Designing a minibinder for a four helix bundle protein from Bacteroidota

The target, a Bacteroidota four helix bundle protein: MATIQSFEDLKVWQKSRILCNEIFDLITTGKFSKDFALVDQINKSSGSVMDNIAEGFGRMGNKEFINFLTYTYGSALECKSQLYRALDRKYMSKEKSEELFDLIEEIKKMTNALISYLGHSDLKGQKFKVRDNKKG

The starting minibinder: MKDLVESFLKKLERKLDKSDDDDDGDGVIDKAFDHIAKFVRSKAEKSNKSPKTLMFFLLTVINAIFDLFDRRRRRRR

Predicted structure:
Amino acid sequence: MATIQSFEDLKVWQKSRILCNEIFDLITTGKFSKDFALVDQINKSSGSVMDNIAEGFGRMGNKEFINFLTYTYGSALECKSQLYRALDRKYMSKEKSEELFDLIEEIKKMTNALISYLGHSDLKGQKFKVRDNKKG
Amino acid sequence: MKDLVESFLKKLERKLDKSDDDDDGDGVIDKAFDHIAKFVRSKAEKSNKSPKTLMFFLLTVINAIFDLFDRRRRRRR
């Protein structure tokens, strides 16, 4: 079991990289490639999923990592919404859409778990939010 | 500590094999994270290890759990 030393070791980042590669394959071929506005939007949102994980990891174990992970979560939702538009415009098969939706759900679950444990675990100084109300 | 994580992963693997239900997978994942959070919390209180060291350990454990579930789901999709 490999110890985490860099953002490349994070499974959520690796899954996001796969998402970005899948999106690239979709937006560079067929009818999707001609929809310049949607191509631009989804390229940005999928890239943000991946890039915010890396940037947040660089902040290492503080509220800033959590903030960047919330950006990853939001970008994953944005990408999913844009994939619905791609599906409705018939840029991909239903089977491909199900694969990409499953991948996005995996990324969302991993991201949410990280946010939850980093935000509410004893590693962050548990319950200090309640006590900090006394220190005006 | 590696031995405890491997024991947890074996127990999770057995629960997944018994359950075959899709909706139980999310519940098992949540329960696994709760157990590991309690374990890491207990170790942090006893050891005075730096928060950064414990954070890397937590990330390592979370990664392993995700990898285990990912491999199991892909094999039977």
């Amino acid at each position: 079991m490999a110890t985490i030393q860099s953002f490349e070791d994070l499974k959520v980042w690796q899954k996001s990289r796969i998402l970005c590669n899948e999106i690239f394959d979709l937006i560079t071929t067929g009818k999707f490639s001609k929809d310049f506005a949607l191509v631009d939007q989804i390229n940005k949102s999928s890239g943000s999923v991946m890039d915010n994980i890396a940037e947040g990891f660089g902040r290492m174990g503080n509220k800033e990592f959590i903030n960047f992970l919330t950006y990853t979560y939001g970008s994953a939702l944005e990408c999913k919404s844009q994939l619905y538009r791609a599906l409705d415009r018939k840029y991909m098969s239903k089977e491909k859409s199900e694969e990409l939706f499953d991948l996005i759900e995996e990324i969302k679950k991993m991201t949410n778990a990280l946010i939850s444990y980093l935000g509410h675990s004893d590693l962050k100084g548990q319950k200090f939010k309640v006590r900090d109300n006394k220190k005006g | 500590m590696k031995d405890l994580v491997e024991s947890f992963l074996k127990k999770l693997e057995r629960k997944l094999d018994k359950s075959d239900d899709d909706d139980d997978g999310d519940g098992v994942i949540d329960k696994a994270f709760d157990h590991i959070a309690k374990f890491v919390r207990s170790k942090a209180e006893k050891s005075n290890k730096s928060p950064k060291t414990l954070m890397f350990f937590l990330l390592t454990v979370i990664n392993a759990i995700f990898d285990l579930f990912d491999r199991r789901r892909r094999r039977r999709r």

Nothing here is tested at the bench: every structure and every effect on binding is a model's prediction.

1. The first design makes the swaps N63D+F66S in binder helix 3. The starting binder, our initial working design, has no reliable placement on the target, so neither old residue has known partners. Would N63D+F66S be a step backward? Prediction: no, more like standing still. Adding a charge and removing a ring leaves the placement uncertain, and the swaps are dropped.

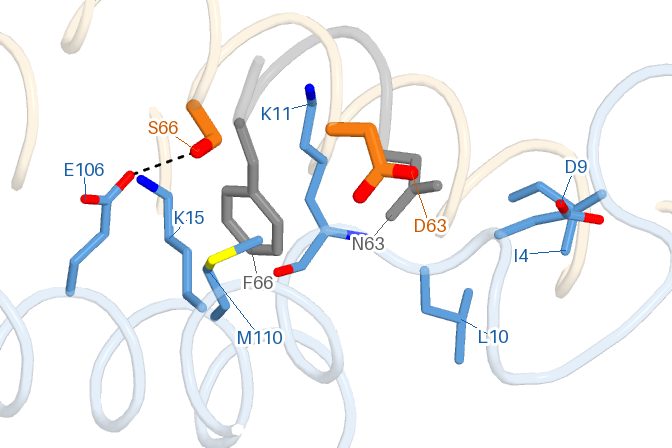
N63D+F66S near the target's L10, K11 and M110, with old side chains gray, new ones orange and target residues blue, as in all the close-ups. The close-ups each come from a single predicted structure, whose polar contacts are dashed; the text counts only contacts that most of the models share.

2. L59F+D70M enlarges one helix 3 side chain and removes an acid from another, neither with assignable contacts. Is the pair deleterious to binding? Prediction: yes, deleterious. With no dependable pose, there are no contacts to explain why. We keep the start.

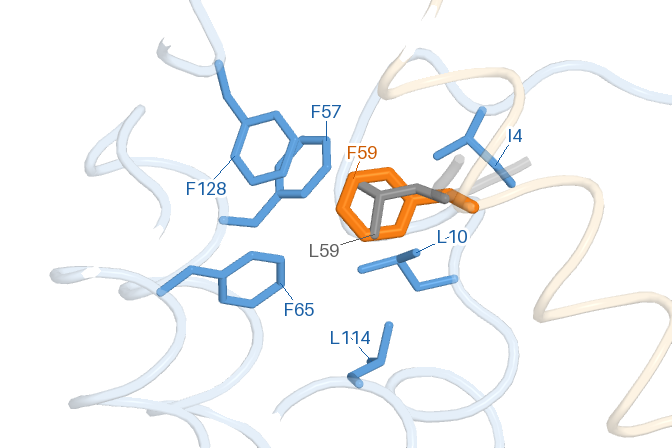
L59F with the target's F57, F65 and L114.

3. D34S+R41T+T60L+D70Y replaces four polar residues in helices 2 and 3, all without established partners. Does this design show enhanced affinity over the working design? Prediction: no, diminished, and it is set aside. The pose stays unresolved. Both losing designs so far remove D70, a hint that the acid matters, though other swaps accompany it each time.

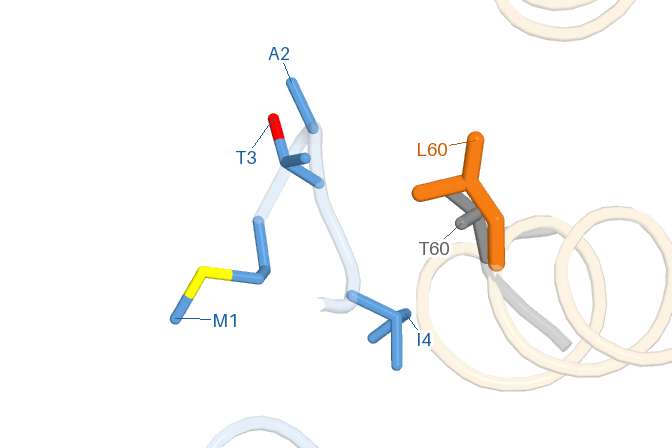
T60L with the target's M1, T3 and I4.

4. M55F+L59M exchanges two hydrophobic residues in helix 3, whose partners are still unknown. Would that set the binder back? Prediction: no, it holds its ground. Reshuffling these greasy side chains yields no trustworthy pose, and the start stays.

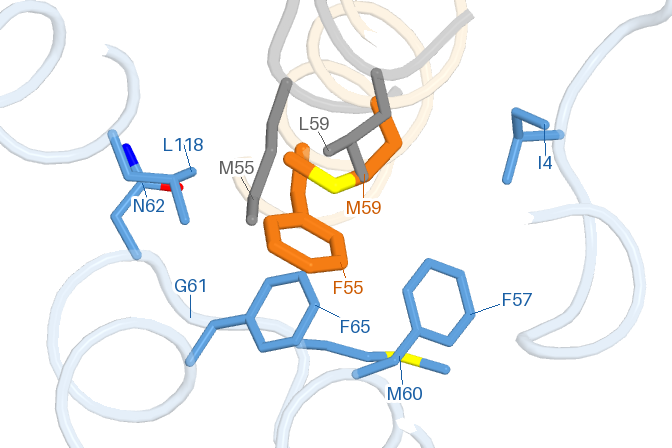
M55F+L59M with the target's F57, M60, F65 and L118.

5. L9F+F66K adds a ring to helix 1 and trades one in helix 3 for a positive charge, again at positions without defined contacts. Does it harm binding? Prediction: yes, binding suffers, so it is discarded. The placement is too uncertain to supply a reason.

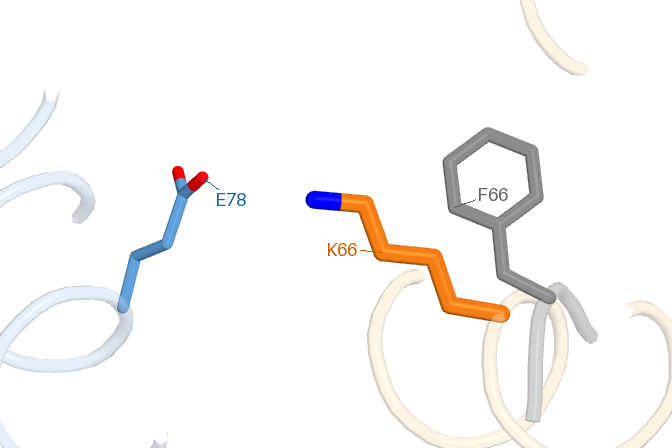
F66K with the target's E78, the old binder overlaid on the new pose.

6. R41A+R74K trims arginines in helices 2 and 3, neither with a known partner. Is affinity enhanced? Prediction: no, comparable. A41 grazes the target's H120 and S121, while K74 finds no lasting contact. Such light contact probably adds little, and the swaps are not kept.

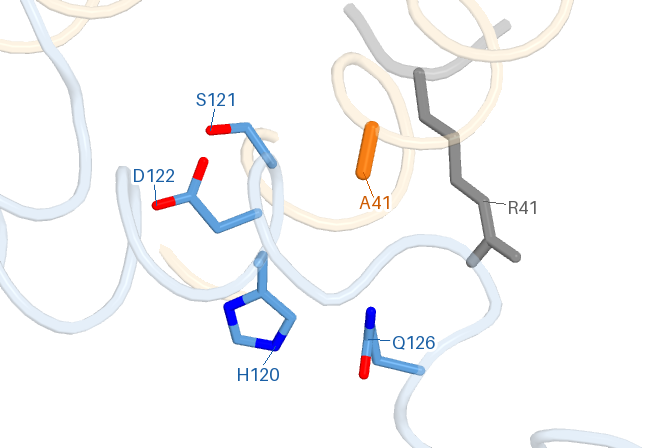
R41A with the target's H120 and S121.

7. R41L+A64S makes a helix 2 position hydrophobic and a helix 3 position polar, with no old contacts to go on. Would this be a step backward? Prediction: no, it goes nowhere. The pose is uncertain, and we remain with the start.

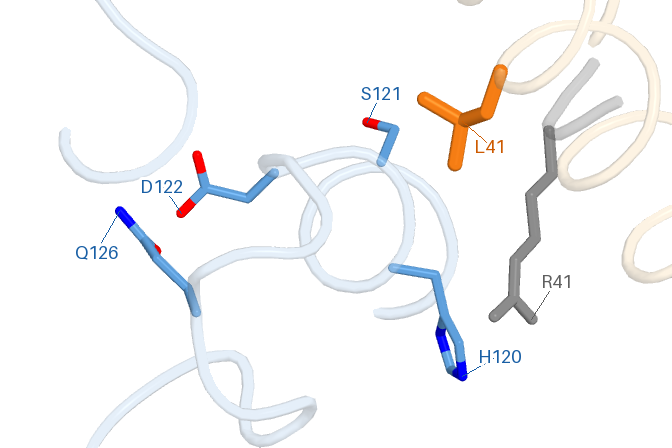
R41L with the target's H120 and S121.

8. K2E+F33L reverses a charge in helix 1 and removes a ring from helix 2, where neither old residue has a defined partner. Is it deleterious? Prediction: no, it is advantageous, and this becomes the working design. The binder now has a defined pose, with L33 against the target's Y117 and E2 making no consistent contact. A more pliable side chain may fit beside that tyrosine better than phenylalanine, but the two swaps are not tested apart.

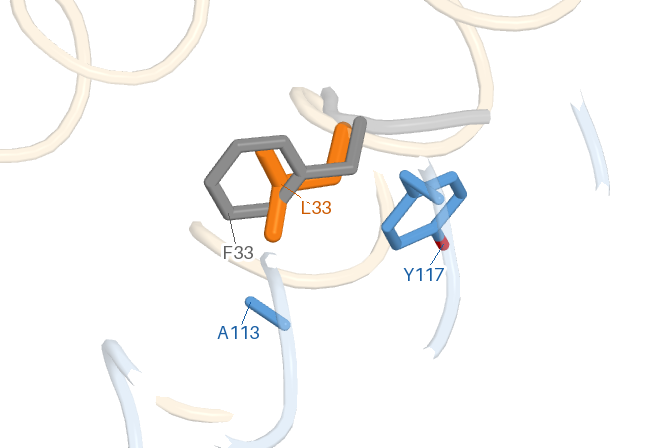
F33L with the target's A113 and Y117.

9. Next comes E45Q+D70K. E45, in helix 2, has no regular partner. D70, in helix 3, forms salt bridges with the target's K11 and K15, though it also lies near the target's acidic E106. Does affinity improve? Prediction: no, it is greatly diminished, and the design is rejected. The defined pose disappears. Lysine would face two positive charges where aspartate attracted them, a likely cause that fits the other losses on replacing D70.

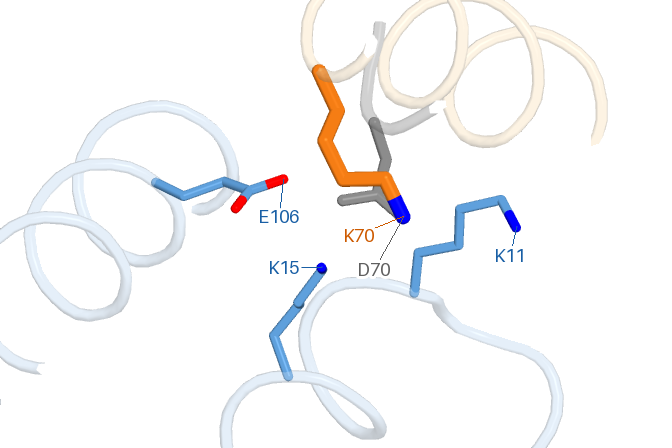
D70K with the target's K11, K15 and E106.

10. In L33R+V61A, the old leucine rests on the target's Y117 and the old valine, in helix 3, brushes the target's M1. Would binding slip? Prediction: no, it stays about level. R33 lies along the target's S116, Y117 and H120 and hydrogen bonds to S116, while A61 lets go of M1. Binder I29 and I36 gain contacts as A37, L59 and T60 lose some. These changes may cancel, and the working design stands.

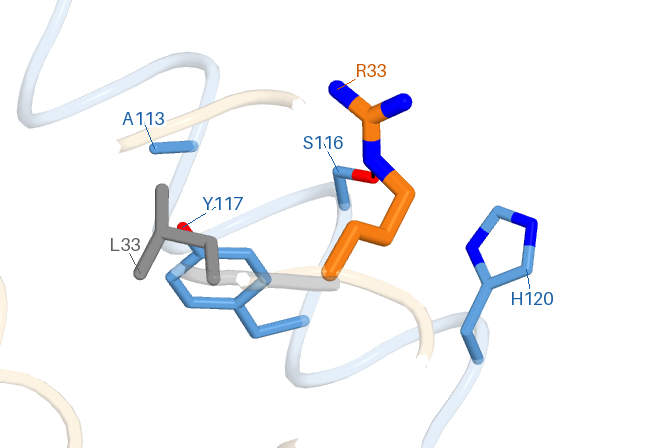
L33R with the target's S116, Y117 and H120.

11. L59V+R72H alters helix 3, where L59 sits against the target's F57, F65 and L118 and R72 has no persistent contact. Is this detrimental? Prediction: no, it is beneficial, and both swaps are carried forward. V59 meets the target's M60, L114 and L118, while H72 stays clear. Binder K52, T60 and F66 gain contacts, and M55 and N63 each give one up. Valine may let the helix settle better into this hydrophobic patch, although a contribution from H72 cannot be excluded.

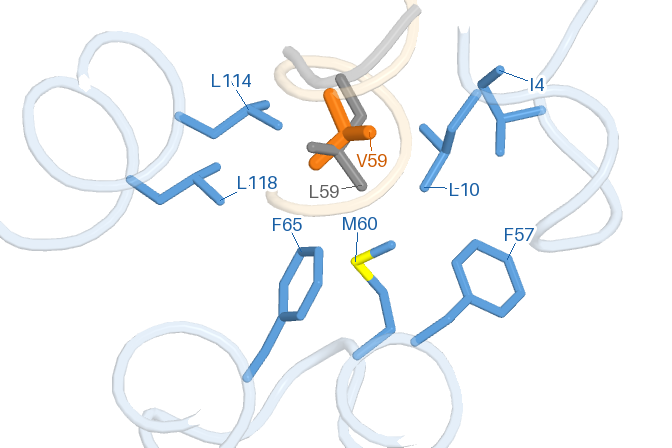
L59V with the target's F57, M60, F65, L114 and L118.

12. Consider E2L+L9S+F56Y+V61I. Binder E2, L9 and V61 each skim the target's M1, and F56, in helix 3, lies against the target's F57 and M60. Is affinity enhanced? Prediction: no, diminished, so the swaps are dropped. Y56 keeps both partners, S9 still skims M1, L2 grazes the target's T3, and I61 loses touch. Extra polarity at 9 or 56 may suit these greasy neighbors poorly, but the small contact changes identify no culprit.

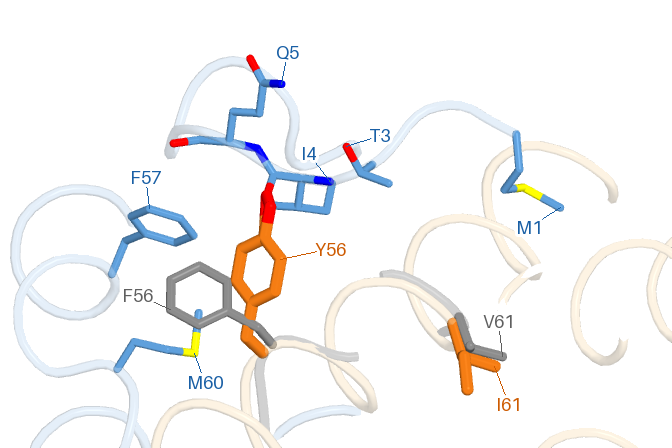
F56Y+V61I with the target's M1, F57 and M60.

13. E6F+F66L changes E6, in helix 1, which hydrogen bonds to the backbone of the target's M1, and F66, which covers the target's K109, M110 and A113. Would this be a step backward? Prediction: yes, a long one, and it is not adopted. F6 makes no stable contact, L66 reaches only M110, and binder D34 loses its hydrogen bond to the target's Y117. Phenylalanine cannot replace the glutamate's bond and leucine covers less surface than a ring, so both swaps plausibly contribute.

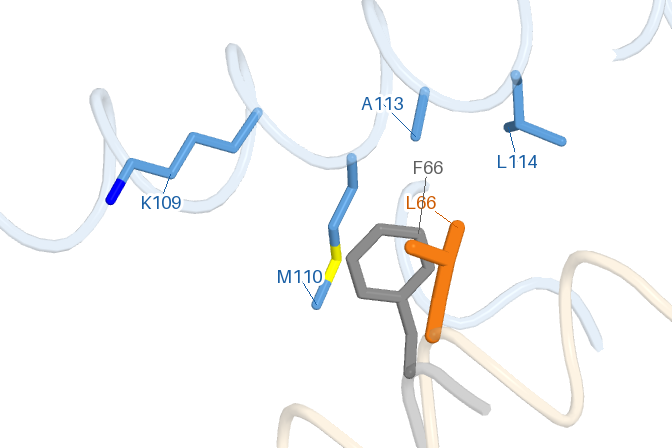
F66L with the target's K109, M110 and A113.

14. R41W+V59Y introduces two large rings. R41 only just reaches the target's S121, while V59 nestles among the target's M60, L114 and L118. Is the pair deleterious? Prediction: yes, severely, and we discard it. No reliable pose remains. Tyrosine probably crowds the site that valine fits, in keeping with the loss in the L59F design, though W41 may share the blame.

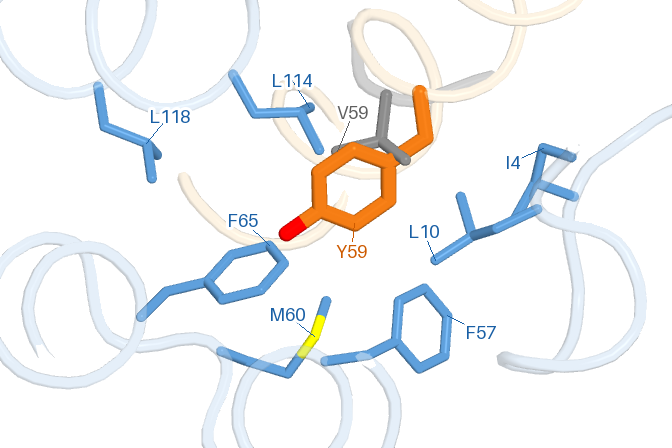
V59Y with the target's M60, F65, L114 and L118.

15. E6R+N63T replaces two hydrogen bonders. E6 engages the backbone of the target's M1, while N63 engages that of the target's D9 and K11 and leans on its I4 and L10. Does affinity rise? Prediction: no, it falls sharply, and the working design stays. The placement becomes uncertain again. Arginine cannot accept a hydrogen bond as glutamate does, and threonine is shorter than asparagine, so either anchor could fail.

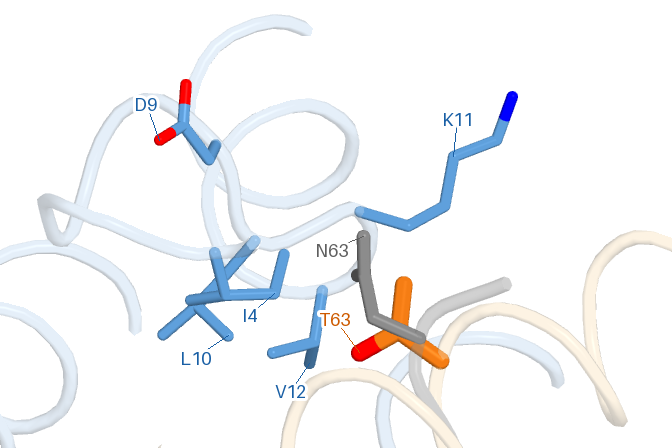
N63T with the target's I4, D9, L10 and K11.

16. A37V+R41L+F56L+L58I spans helices 2 and 3. Binder A37 touches the target's Y117, R41 grazes its S121, F56 meets its F57 and M60, and L58 meets its Y117 and L118. Would this be a step backward? Prediction: no, a step forward, and all four swaps are kept. On the target, V37 spreads over A113, S116 and Y117, L41 over Y117, H120 and S121, and L56 over I4 and M60, while I58 retains Y117. Broader hydrophobic cover around Y117 may outweigh the loss of binder D34's hydrogen bond to it. No single swap earns the credit, and R41L brought no gain alongside A64S earlier.

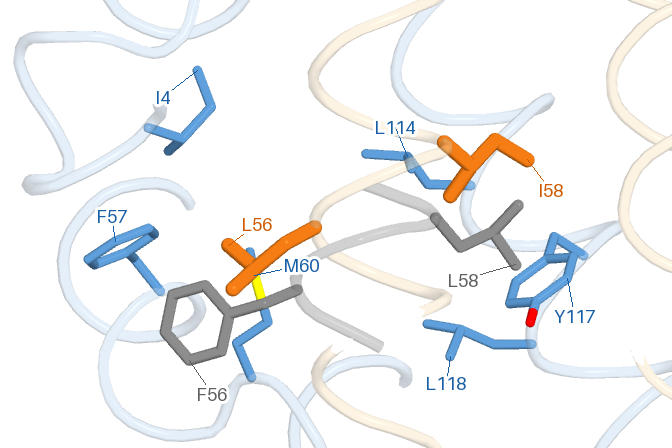
F56L+L58I with the target's I4, F57, M60, Y117 and L118.

17. Now take D26E+M55S+T60G+N63E. D26, in helix 2, pairs with the target's K109. M55 lies against the target's M60, G61, F65 and L118, T60 brushes its A2 and I4, and N63 bonds to its backbone at D9 and K11. Is binding harmed? Prediction: yes, heavily, so none is retained. The pose shifts. E26 keeps the salt bridge, but S55 offers just a hydrogen bond to the target's N62, G60 skims the target's M1 and I4, and E63 bonds to the target's backbone at K11 and V12. Binder L56 loses its packing and D67 its salt bridge to K11. Lost hydrophobic bulk at 55 and a helix-loosening glycine are plausible causes.

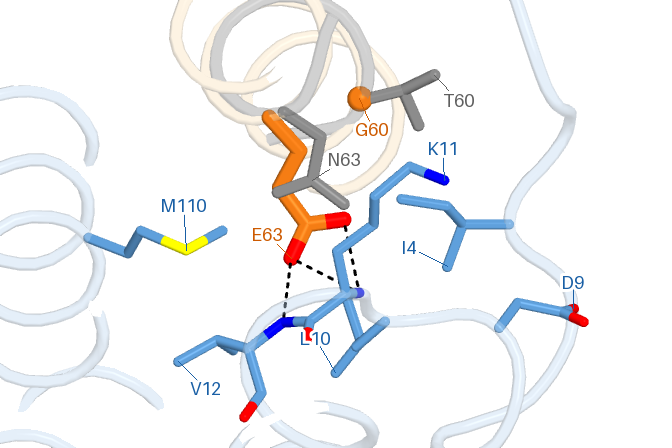
T60G+N63E with the target's I4, D9, K11 and V12, the old binder overlaid on the new pose.

18. L4V+L54I changes L4, in helix 1, which has no regular target contact, and L54, in helix 3, which just brushes the target's Y117. Is affinity enhanced over the working design? Prediction: yes, enhanced, and both swaps are kept. Neither new residue holds a contact with the target, so any effect is probably indirect. Binder F57 now reaches the target's M1, and I29 and D26 rest against the target's K109, though D26 loses its salt bridge. The contacts do not clearly explain the gain.

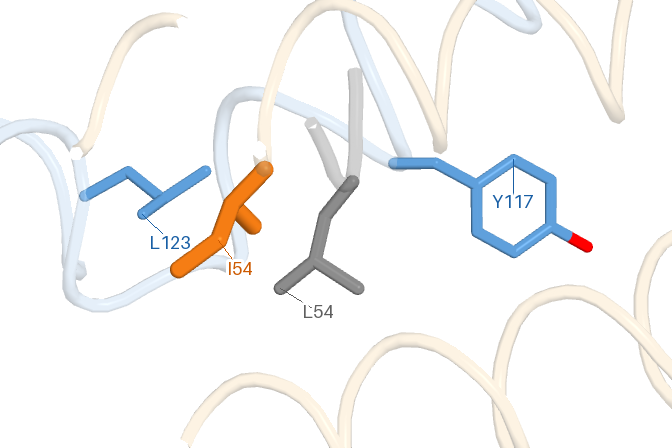
L54I with the target's Y117 and L123.

That last design is the best overall, with a confidently modelled interface and far better predicted binding than the start. It carries K2E+L4V+F33L+A37V+R41L+L54I+F56L+L58I+L59V+R72H.

Its sequence: MEDVVESFLKKLERKLDKSDDDDDGDGVIDKALDHIVKFVLSKAEKSNKSPKTIMLFIVTVINAIFDLFDRHRRRRR

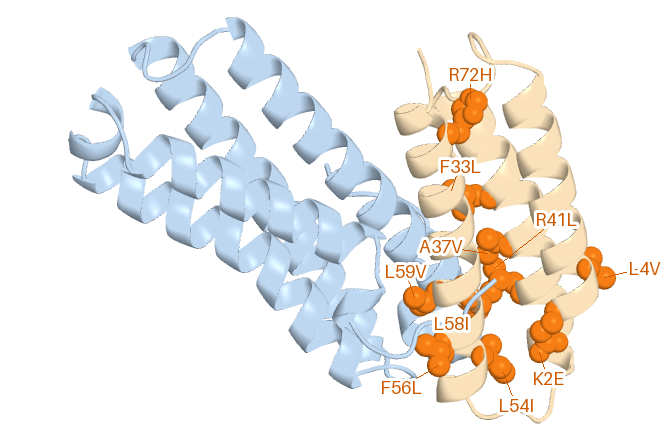
The final complex, with the target pale blue, the binder pale orange and side chains that differ from the start as orange spheres.

What does this target want from a binder? The predictions favor a hydrophobic face on helix 3, with methionine at 55 and moderately sized aliphatic residues at 56, 58, 59 and 62. Together these cover the target's I4, F57, M60, F65, L114, Y117 and L118. A ring is favored at binder 66, spanning the target's K109, M110 and A113. From helix 2, L33 and V37 flank the target's Y117 and L41 reaches its S121, although arginine appears tolerable at 33.

Around this core, the predictions favor specific polar anchors. Binder E6, T60 and N63 hydrogen bond to the target's backbone at M1, I4 and K11, respectively. Acids at binder 30, 67 and 70 meet the target's K109, K11 and K15.

The modelled outcomes argue against aromatic bulk at binder 59, removing the acid at 6 or 70, replacing N63 or F66 once the pose is established, and shrinking 55 and 60. Every swap is tried in company, so these preferences remain inferences about individual positions.